# Designing an antibody Fv against an ArsR family regulator

The target is an ArsR family transcriptional regulator from Betaproteobacteria.

Target sequence: MKYVDVTRAILEALAAVHPRGIHAEALAALVSCEEPALRKELWLLKETGAVERSGATEVCITNAAMRTLRRSPPQT

Starting Fv, numbered sequentially along each chain: VH: EVKLVESGGGLGQPGGSLRLSCATSGFTSDDGLMNWARQPPGKALEWLGFILTPDGEATTEYSASVKGRFTISRDNSQGILYLQMNTLRAEDSATYYCARVQNRALHYWGQGTSVTVSS VL: DVLMTQTPLSLPVSLGDQASISCRFSQSLLHVDGNNYLEWYLQKSGQSPKLLIYKSSNRFSGVPDRFSGSGSGTDFTLKISRVEAEDLGVYYCFQSIFSPNTFGGGTKLEIK

Folding the sequences together gives this model.
């Protein structure tokens, strides 16, 4: 399995609800990935400042990561 | 300062068990992405698996060579990482290292602990 | 599983020579963030591995500028412009983009 596909799905799902967060359990269902891959990528995203905890059970994308996503190549 | 020290190596018998420890310092009960790797004498490094405990529940993954025989666990209150090695084989003879991920790389390594399984 | 090939297995040199080590993959290491997560480690005799290069081309703190990493996607190279005695040992590439994570087979840099 490629962890990179999980990373893209996580960031896009969180960006869609920014500045709100998503429950980790709901995020797993949205991303349709295996639990170990999701947990590993979330930890790495938190370590690098792309994602942060919001309350006890939610995670949200940071403003810094939102700016990075907005600089992503156009879909055209 | 982060420091990793492995222990618990020694002589094992085929079919037997050993438990390795990795003592961590420079952080207390912080949850980090931790790996085990090994190196048989004169051979290449081999990745064995990782553990992550972001909410108190362990998330683990193992290489095919050890899956079902080895178990990685962690006591966050003591800052100790474990490798339980069951059903030992001669090919498990190696130096075992723990390593901690930082910035997606194996930034910190312990000094290693040696395991010899008699043939 | 991704196929991973590190070459050469043994690289005899004279001090002052340039050395070049290759790591190749059957699938791309390019991450969605635009980085190639390929690391190089050096293990000197009797020691633990030490990080040299991360994200394919970034030198870790304290690593001399005679070490350079390059490549992208499936093909990566570590170069040492002028080998010194302290550079001798075994070099490993490593990837963690695919499960299982894998080290290369190693390259022993040694004196002719």
């Amino acid at each position: 399995m490629k962890y990179v596909d999980v990373t893209r799905a996580i960031l896009e799902a969180l960006a869609a609800v920014h500045p709100r967060g998503i429950h980790a359990e709901a995020l797993a269902a949205l991303v349709s990935c295996e639990e170990p891959a999701l947990r590993k990528e979330l930890w790495l995203l938190k370590e690098t400042g792309a994602v942060e905890r919001s309350g006890a059970t939610e995670v949200c994308i940071t403003n810094a990561a939102m700016r990075t996503l907005r600089r992503s190549p156009p879909q055209t | 300062e982060v420091k990793l020290v492995e222990s618990g190596g020694g002589l094992g018998q085929p079919g037997g068990s050993l438990r390795l420890s990795c003592a961590t310092s420079g952080f207390t009960s912080d949850d980090g992405l931790m790996n085990w790797a090994r190196q048989p004498p004169g051979k290449a490094l081999e990745w064995l698996g990782f553990i992550l405990t972001p909410d108190g529940e362990a998330t683990t993954e193992y290489s095919a060579s050890v899956k079902g025989r080895f178990t990685i666990s962690r006591d966050n209150s003591q800052g100790i990482l474990y490798l339980q090695m069951n059903t030992l084989r001669a090919e498990d003879s190696a130096t075992y290292y723990c390593a901690r991920v930082q910035n997606r790389a194996l930034h910190y390594w312990g000094q290693g602990t040696s395991v010899t399984v008699s043939s | 599983d991704v196929l991973m090939t590190q070459t050469p297995l043994s690289l005899p040199v004279s001090l002052g020579d340039q050395a070049s080590i290759s790591c190749r993959f059957s699938q791309s290491l390019l991450h969605v963030d635009g980085n190639n997560y390929l690391e190089w480690y050096l293990q000197k005799s009797g020691q633990s591995p030490k990080l040299l290069i991360y994200k394919s081309s970034n030198r870790f703190s304290g690593v001399p500028d005679r070490f350079s990493g390059s490549g992208s996607g499936t093909d990566f190279t570590l170069k040492i412009s002028r080998v010194e005695a302290e550079d001798l040992g075994v070099y490993y590439c490593f990837q963690s983009i695919f499960s299982p994570n894998t080290f290369g087979g190693g390259t022993k840099l040694e004196i002719k």

All structures and binding effects here are computed predictions, not measurements.

## Design 1

Is a variant with heavy-chain L52->A, D55->G, E57->D and Q102->S a weaker or stronger partner? L52 rests against target K40 and W43, D55 and E57 form salt bridges with target R39, and Q102 grazes target E47.

Result: Much weaker, the prediction suggests. No reliable pose emerges. Shortening all four side chains may remove too much packing and charge pairing.

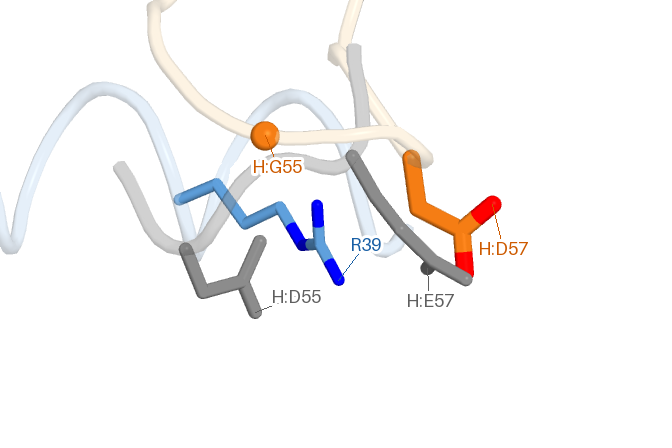
Heavy-chain E57->D and D55->G near target R39, overlaid on the earlier pose, with old side chains gray, new ones orange and target residues blue. These views use one predicted model apiece and draw its polar contacts as dashes; some don't hold up in repeat predictions, and the text doesn't count them.

## Design 2

With heavy-chain G32->I, A58->W and R104->H plus light-chain L30->V, would binding suffer? R104 pairs with target E41 and lies against L44. G32 brushes target W43, L30 brushes target V4, and A58 makes no lasting contact.

Result: Yes, predicted binding suffers badly, and the placement is uncertain. Histidine, shorter and mostly neutral, probably cannot replace arginine's salt bridge.

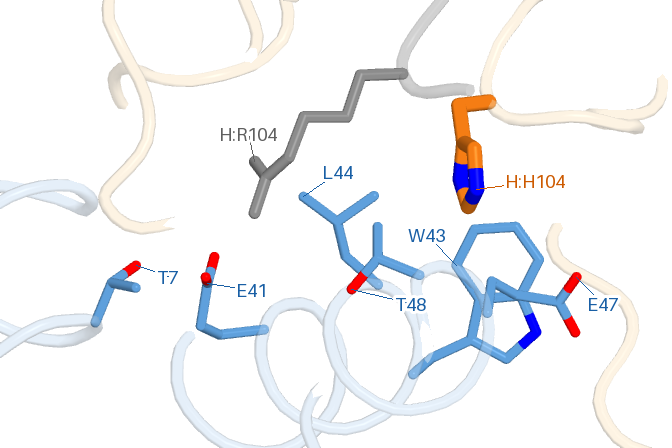
Heavy-chain R104->H near target E41 and L44.

## Design 3

Do heavy-chain D31->K, E57->W and R104->P loosen the binder's hold? D31 skims target W43, while E57 and R104 pair with target R39 and E41, respectively.

Result: Yes, the modelled hold is greatly reduced, with no dependable pose. Losing both salt bridges is a plausible cause.

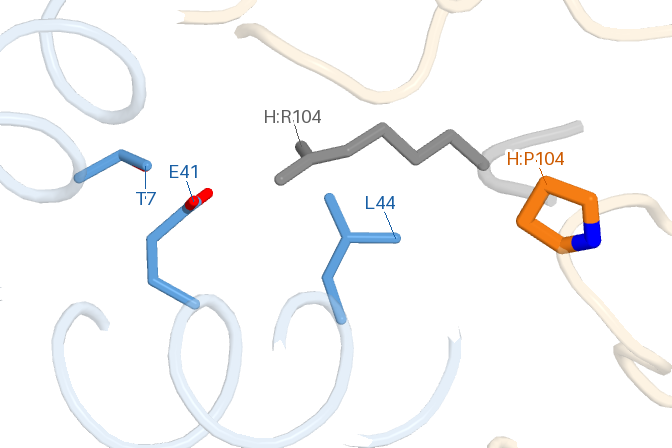
Heavy-chain R104->P near target T7, E41 and L44.

## Design 4

Would heavy-chain L52->V with light-chain I97->L and F98->H be preferred over the baseline? L52 contacts target K40 and W43, I97 makes a backbone hydrogen bond with target Y3, and F98 leans on target K2.

Result: Yes, it is predicted to bind better and becomes the baseline. V52 keeps target W43, L97 grazes target T7 and E41, and H98 has no steady partner.

Elsewhere, heavy-chain D55 now pairs with target R53, light-chain S99 hydrogen-bonds to target K40, and light-chain Q27 meets target Y3. Heavy-chain E57 loses target R39, and light-chain V32 loses target T7. The gain may come from this reseating of the interface.

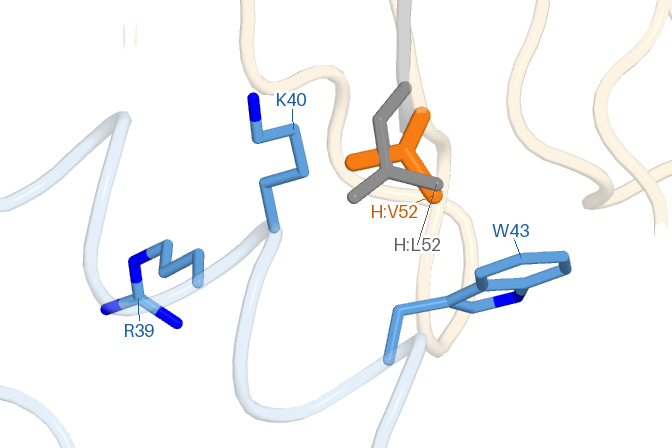
Heavy-chain L52->V beside target R39, K40 and W43.

## Design 5

Do heavy-chain L33->R, V52->I and D55->L make a weaker or stronger partner? L33 nestles against target K40, W43 and L44, V52 touches W43, and D55 pairs with target R53.

Result: Far weaker, by prediction, and without a settled pose. Arginine probably suits the greasy patch beside target K40 poorly, and leucine cannot form a salt bridge.

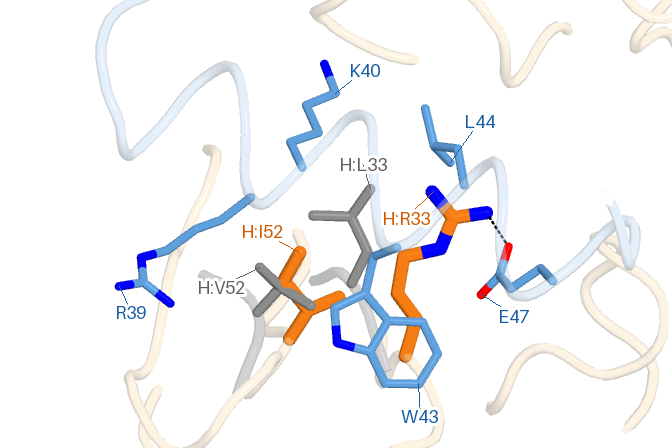
Heavy-chain L33->R and V52->I near target K40, W43 and L44.

## Design 6

Would heavy-chain D55->Y and R104->E with light-chain L30->Q and S99->G harm binding? D55 and R104 pair with target R53 and E41, respectively. L30 contacts target Q75, and S99 hydrogen-bonds to target K40.

Result: Yes, computed binding falls sharply, leaving the pose unresolved. Three polar links lose their side chains, and E104 would likely repel target E41.

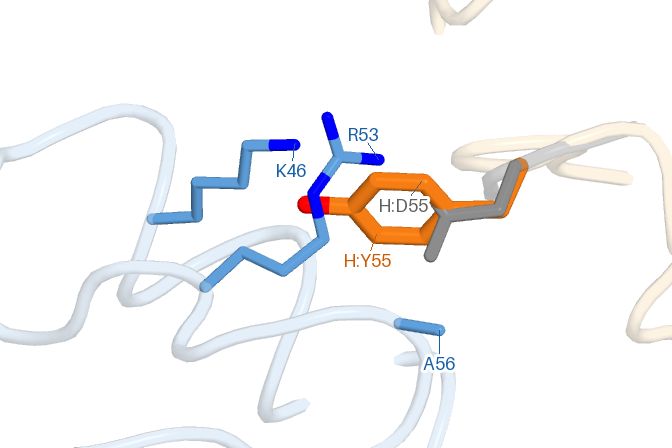
Heavy-chain D55->Y near target K46 and R53, overlaid on the earlier pose.

## Design 7

Do heavy-chain D31->E, V52->L and D55->T reduce the hold? D31 has a backbone hydrogen bond with target W43, V52 rests on that residue, and D55 pairs with target R53.

Result: Yes, the predicted hold is reduced. L52 still meets target W43, but E31 and T55 lack stable contacts, so the lost polar links are the likelier cause.

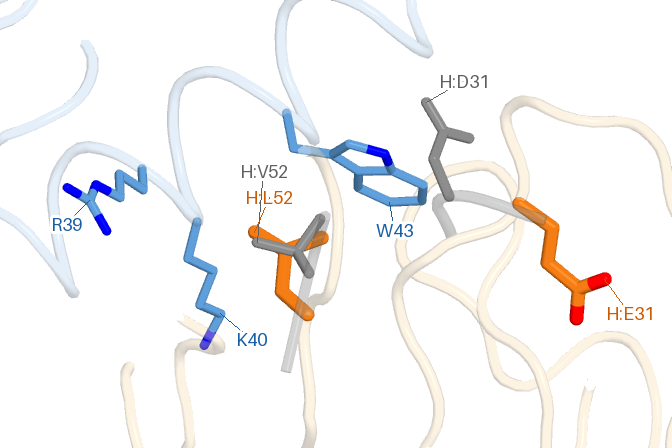
Heavy-chain V52->L and D31->E near target R39, K40 and W43.

## Design 8

Would heavy-chain F50->T and R104->E with light-chain V32->Y be preferred? F50 covers target P36 and K40, and R104 engages target E41 and L44. V32 contacts target R8 and makes a backbone hydrogen bond with S72.

Result: No, the baseline is expected to bind far better. The variant has no credible pose, perhaps because it sheds aromatic packing and reverses R104's charge.

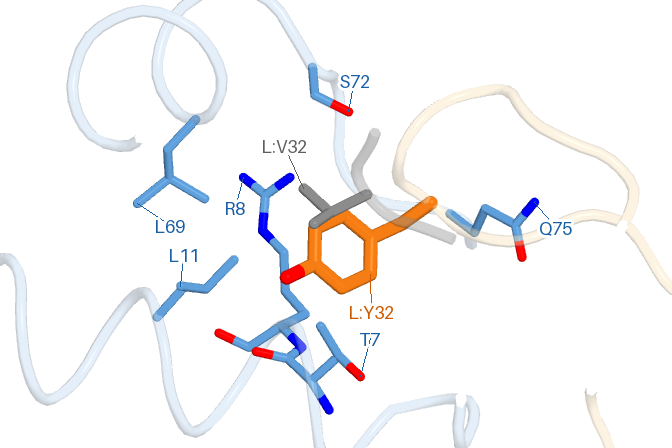
Light-chain V32->Y near target R8, L11 and S72.

## Design 9

Is a variant with heavy-chain E57->D and T59->F plus light-chain S99->D a weaker or stronger partner? E57 has no regular contact, T59 touches target P36 and R39, and S99 hydrogen-bonds to target K40.

Result: Much stronger in the model, and it becomes the baseline. F59 spreads across target E35, P36 and R39, D99 forms a salt bridge with target K40, and D57 stays unengaged. Heavy-chain V52 gains target R39, while light-chain Q27 leaves target Y3. Broader packing and the new charge pair probably help, though neither is tested alone.

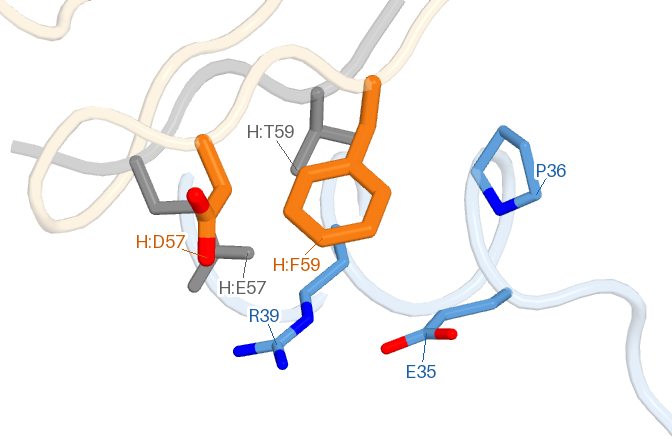
Heavy-chain T59->F and E57->D near target E35, P36 and R39.

## Design 10

With heavy-chain G32->A, M34->I and P54->D plus light-chain V32->L, would binding suffer? G32 brushes target W43, P54 brushes target R39, and M34 has no steady contact. V32 meets target R8 and S72.

Result: No, predicted binding improves, and these mutations join the baseline. D54 forms salt bridges with target K46 and R53, and light-chain L32 keeps its contacts while reaching target L11. Heavy-chain A32 and I34 still make little or no contact. Heavy-chain D31 gains a hydrogen bond to target W43, and V52 gains target K40. Better charge matching and extra hydrophobic contact plausibly share the credit.

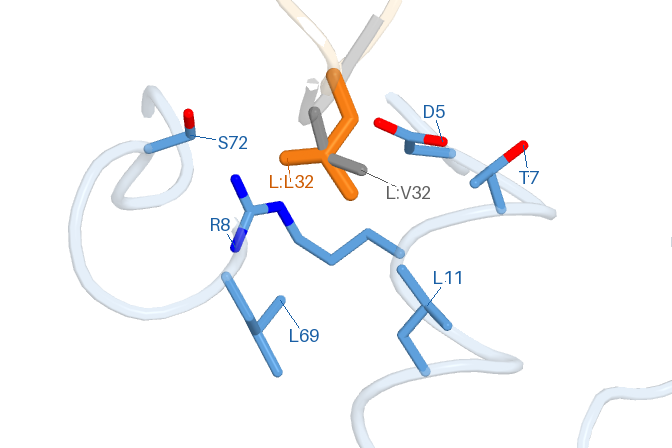
Light-chain V32->L beside target R8, L11 and S72.

## Design 11

Do heavy-chain T53->Q, F59->E, R100->M and V101->D loosen the hold? F59 covers target E35, P36 and R39. The others lightly touch target W43, with V101 also skimming L44 and E47.

Result: Yes, the computed hold weakens greatly, and no clear pose remains. The new acids may clash with target E35 and E47, and F59's ring is gone.

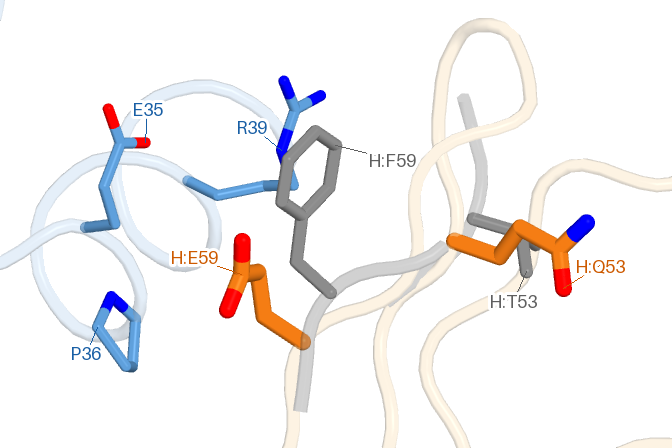
Heavy-chain F59->E and T53->Q near target E35, P36 and R39.

## Design 12

Would heavy-chain A32->I and L33->K with light-chain L32->D be preferred? A32 grazes target W43, L33 fits against target K40, W43 and L44, and L32 meets target R8, L11 and S72.

Result: No, the baseline is predicted to bind much better. The variant cannot be placed reliably, possibly because charges replace two packing leucines.

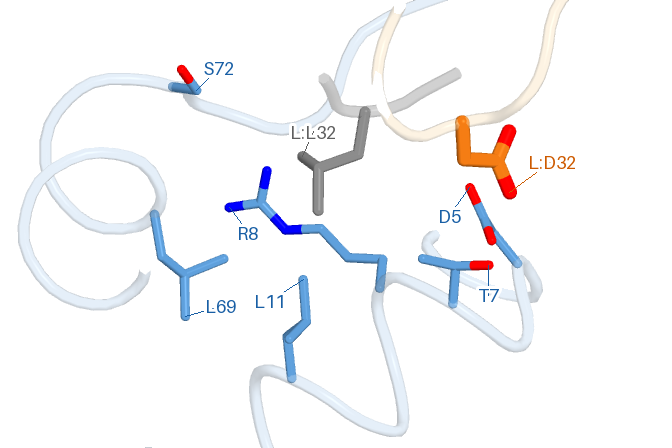
Light-chain L32->D near target R8, L11 and S72.

## Design 13

Do heavy-chain D31->T, D54->R, D55->E and N103->L make a weaker or stronger partner? D31 hydrogen-bonds to target W43, D54 pairs with target K46 and R53, and D55 only brushes R53. N103 has a backbone hydrogen bond with target E47.

Result: Far weaker, according to the model. R54 gives up both salt bridges and approaches the like-charged target R39, while T31 merely grazes target W43. These losses probably outweigh the gains: E55 pairs with target R53, L103 adds packing against target E47 while keeping the backbone bond, and light-chain N101 hydrogen-bonds to target K40.

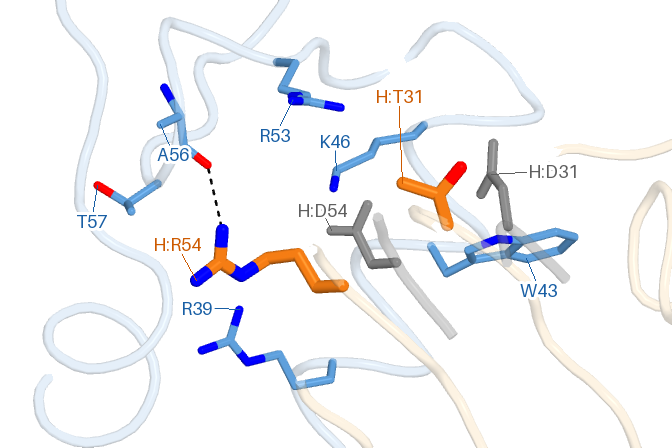
Heavy-chain D54->R and D31->T near target R39, W43, K46 and R53.

## Design 14

Would heavy-chain L33->I and V52->I with light-chain D99->Y harm binding? L33 and V52 both contact target K40 and W43, along with L44 and R39, respectively. D99 pairs with target K40.

Result: Yes, a large loss is predicted, with no trustworthy pose. Tyrosine removes the salt bridge, and the isoleucines may fit poorly despite their similar chemistry.

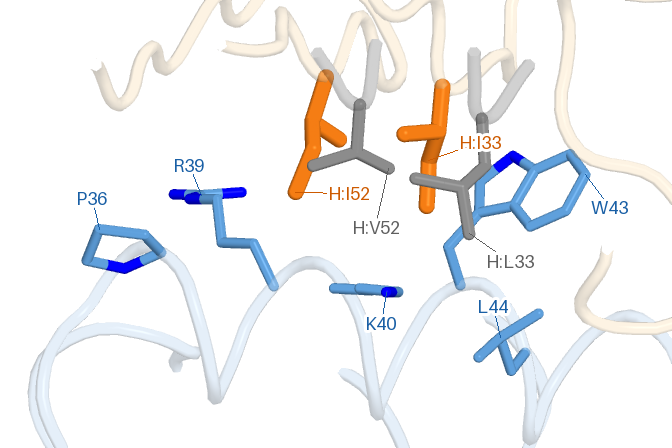
Heavy-chain V52->I and L33->I near target R39, K40, W43 and L44.

## Design 15

Do heavy-chain A32->L, V52->Q and Q102->H reduce the hold? V52 sits against target R39, K40 and W43, while A32 and Q102 skim target W43 and E47, respectively.

Result: Yes, the modelled hold is much reduced. Q52 retains only target W43, which L32 still just brushes, and heavy-chain D54 loses target K46. H102 hydrogen-bonds to target E47, and heavy-chain R100, V101 and D31's backbone engage W43. A longer, polar residue at 52 may unsettle the fit more than these gains repay.

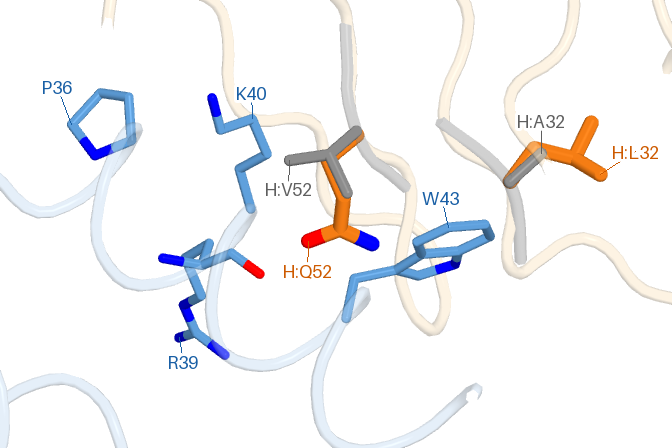
Heavy-chain V52->Q and A32->L near target R39, K40 and W43.

## Design 16

Would heavy-chain V52->R and N103->D with light-chain D99->N be preferred? V52 contacts target R39, K40 and W43, N103 makes a backbone hydrogen bond with target E47, and D99 pairs with target K40.

Result: No, the prediction strongly favors the baseline, and the variant's pose is uncertain. R52 and D103 would probably face like charges, while N99 cannot form a salt bridge.

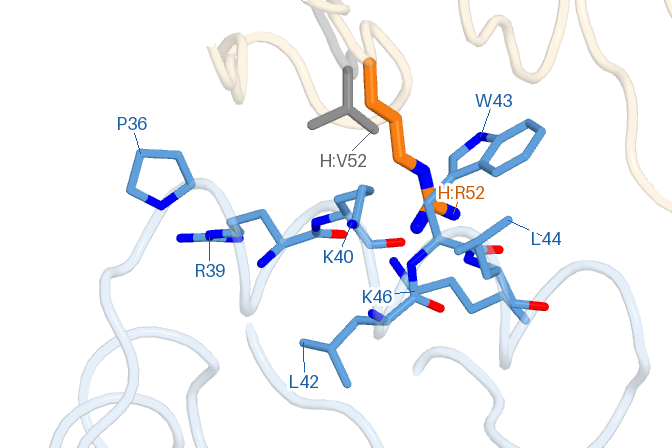
Heavy-chain V52->R near target R39, K40 and W43, overlaid on the earlier pose.

## Design 17

Do heavy-chain L33->M and F59->W with light-chain L32->E and D99->Q make a weaker or stronger partner? L33 contacts target K40, W43 and L44, and F59 covers target E35, P36 and R39. L32 meets target R8, L11 and S72, and D99 pairs with target K40.

Result: Weaker, the model indicates. M33 and W59 keep the same partners. E32 gains a salt bridge with target R8 but loses L11 and S72. Q99 only hydrogen-bonds to target K40, which heavy-chain V52 no longer touches. The new charge pair apparently fails to offset these losses.

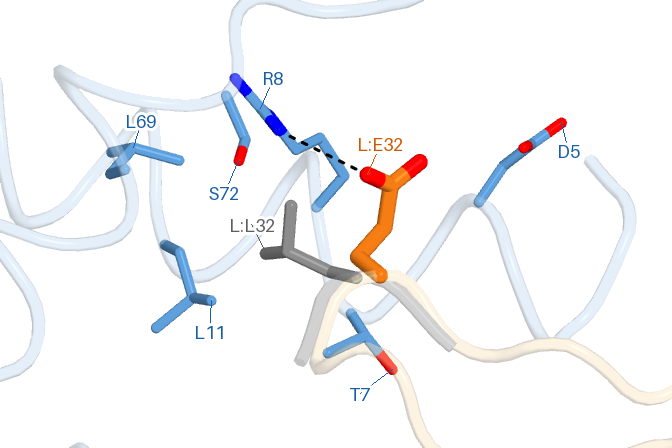
Light-chain L32->E beside target R8, L11 and S72.

## What the predictions favor

Design 10 is the best overall and includes the mutations from designs 4 and 9. It is predicted to bind far better than the start, with a confidently modelled interface.

Final sequence: VH: EVKLVESGGGLGQPGGSLRLSCATSGFTSDDALINWARQPPGKALEWLGFIVTDDGDAFTEYSASVKGRFTISRDNSQGILYLQMNTLRAEDSATYYCARVQNRALHYWGQGTSVTVSS VL: DVLMTQTPLSLPVSLGDQASISCRFSQSLLHLDGNNYLEWYLQKSGQSPKLLIYKSSNRFSGVPDRFSGSGSGTDFTLKISRVEAEDLGVYYCFQSLHDPNTFGGGTKLEIK

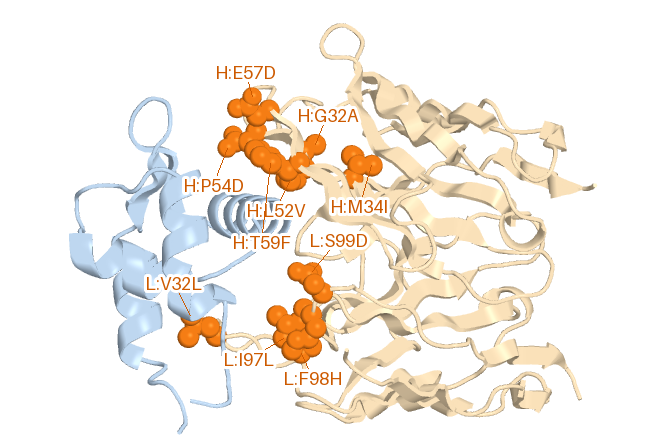
The final complex, with the target pale blue, the binder pale orange and side chains that differ from the start as orange spheres.

Because mutations always come in groups, each position's preference is an inference. The predictions favor hydrophobic cover along the target helix bearing P36, K40, W43 and L44, supplied by heavy-chain L33, F50, a compact V52 and an aromatic F59. Light-chain L32 extends the packing to target R8 and L11.

Around this core, they favor opposite charges: heavy-chain D54 for target K46 and R53, light-chain D99 for target K40, and heavy-chain R104 for target E41. Hydrogen bonds join heavy-chain D31 to target W43, heavy-chain N103 to target E47, and light-chain L32 to target S72, the last two involving the backbone.

The predictions argue against placing charges in the hydrophobic core, enlarging heavy-chain V52, removing those salt bridges, or facing the target's charged residues with like charges.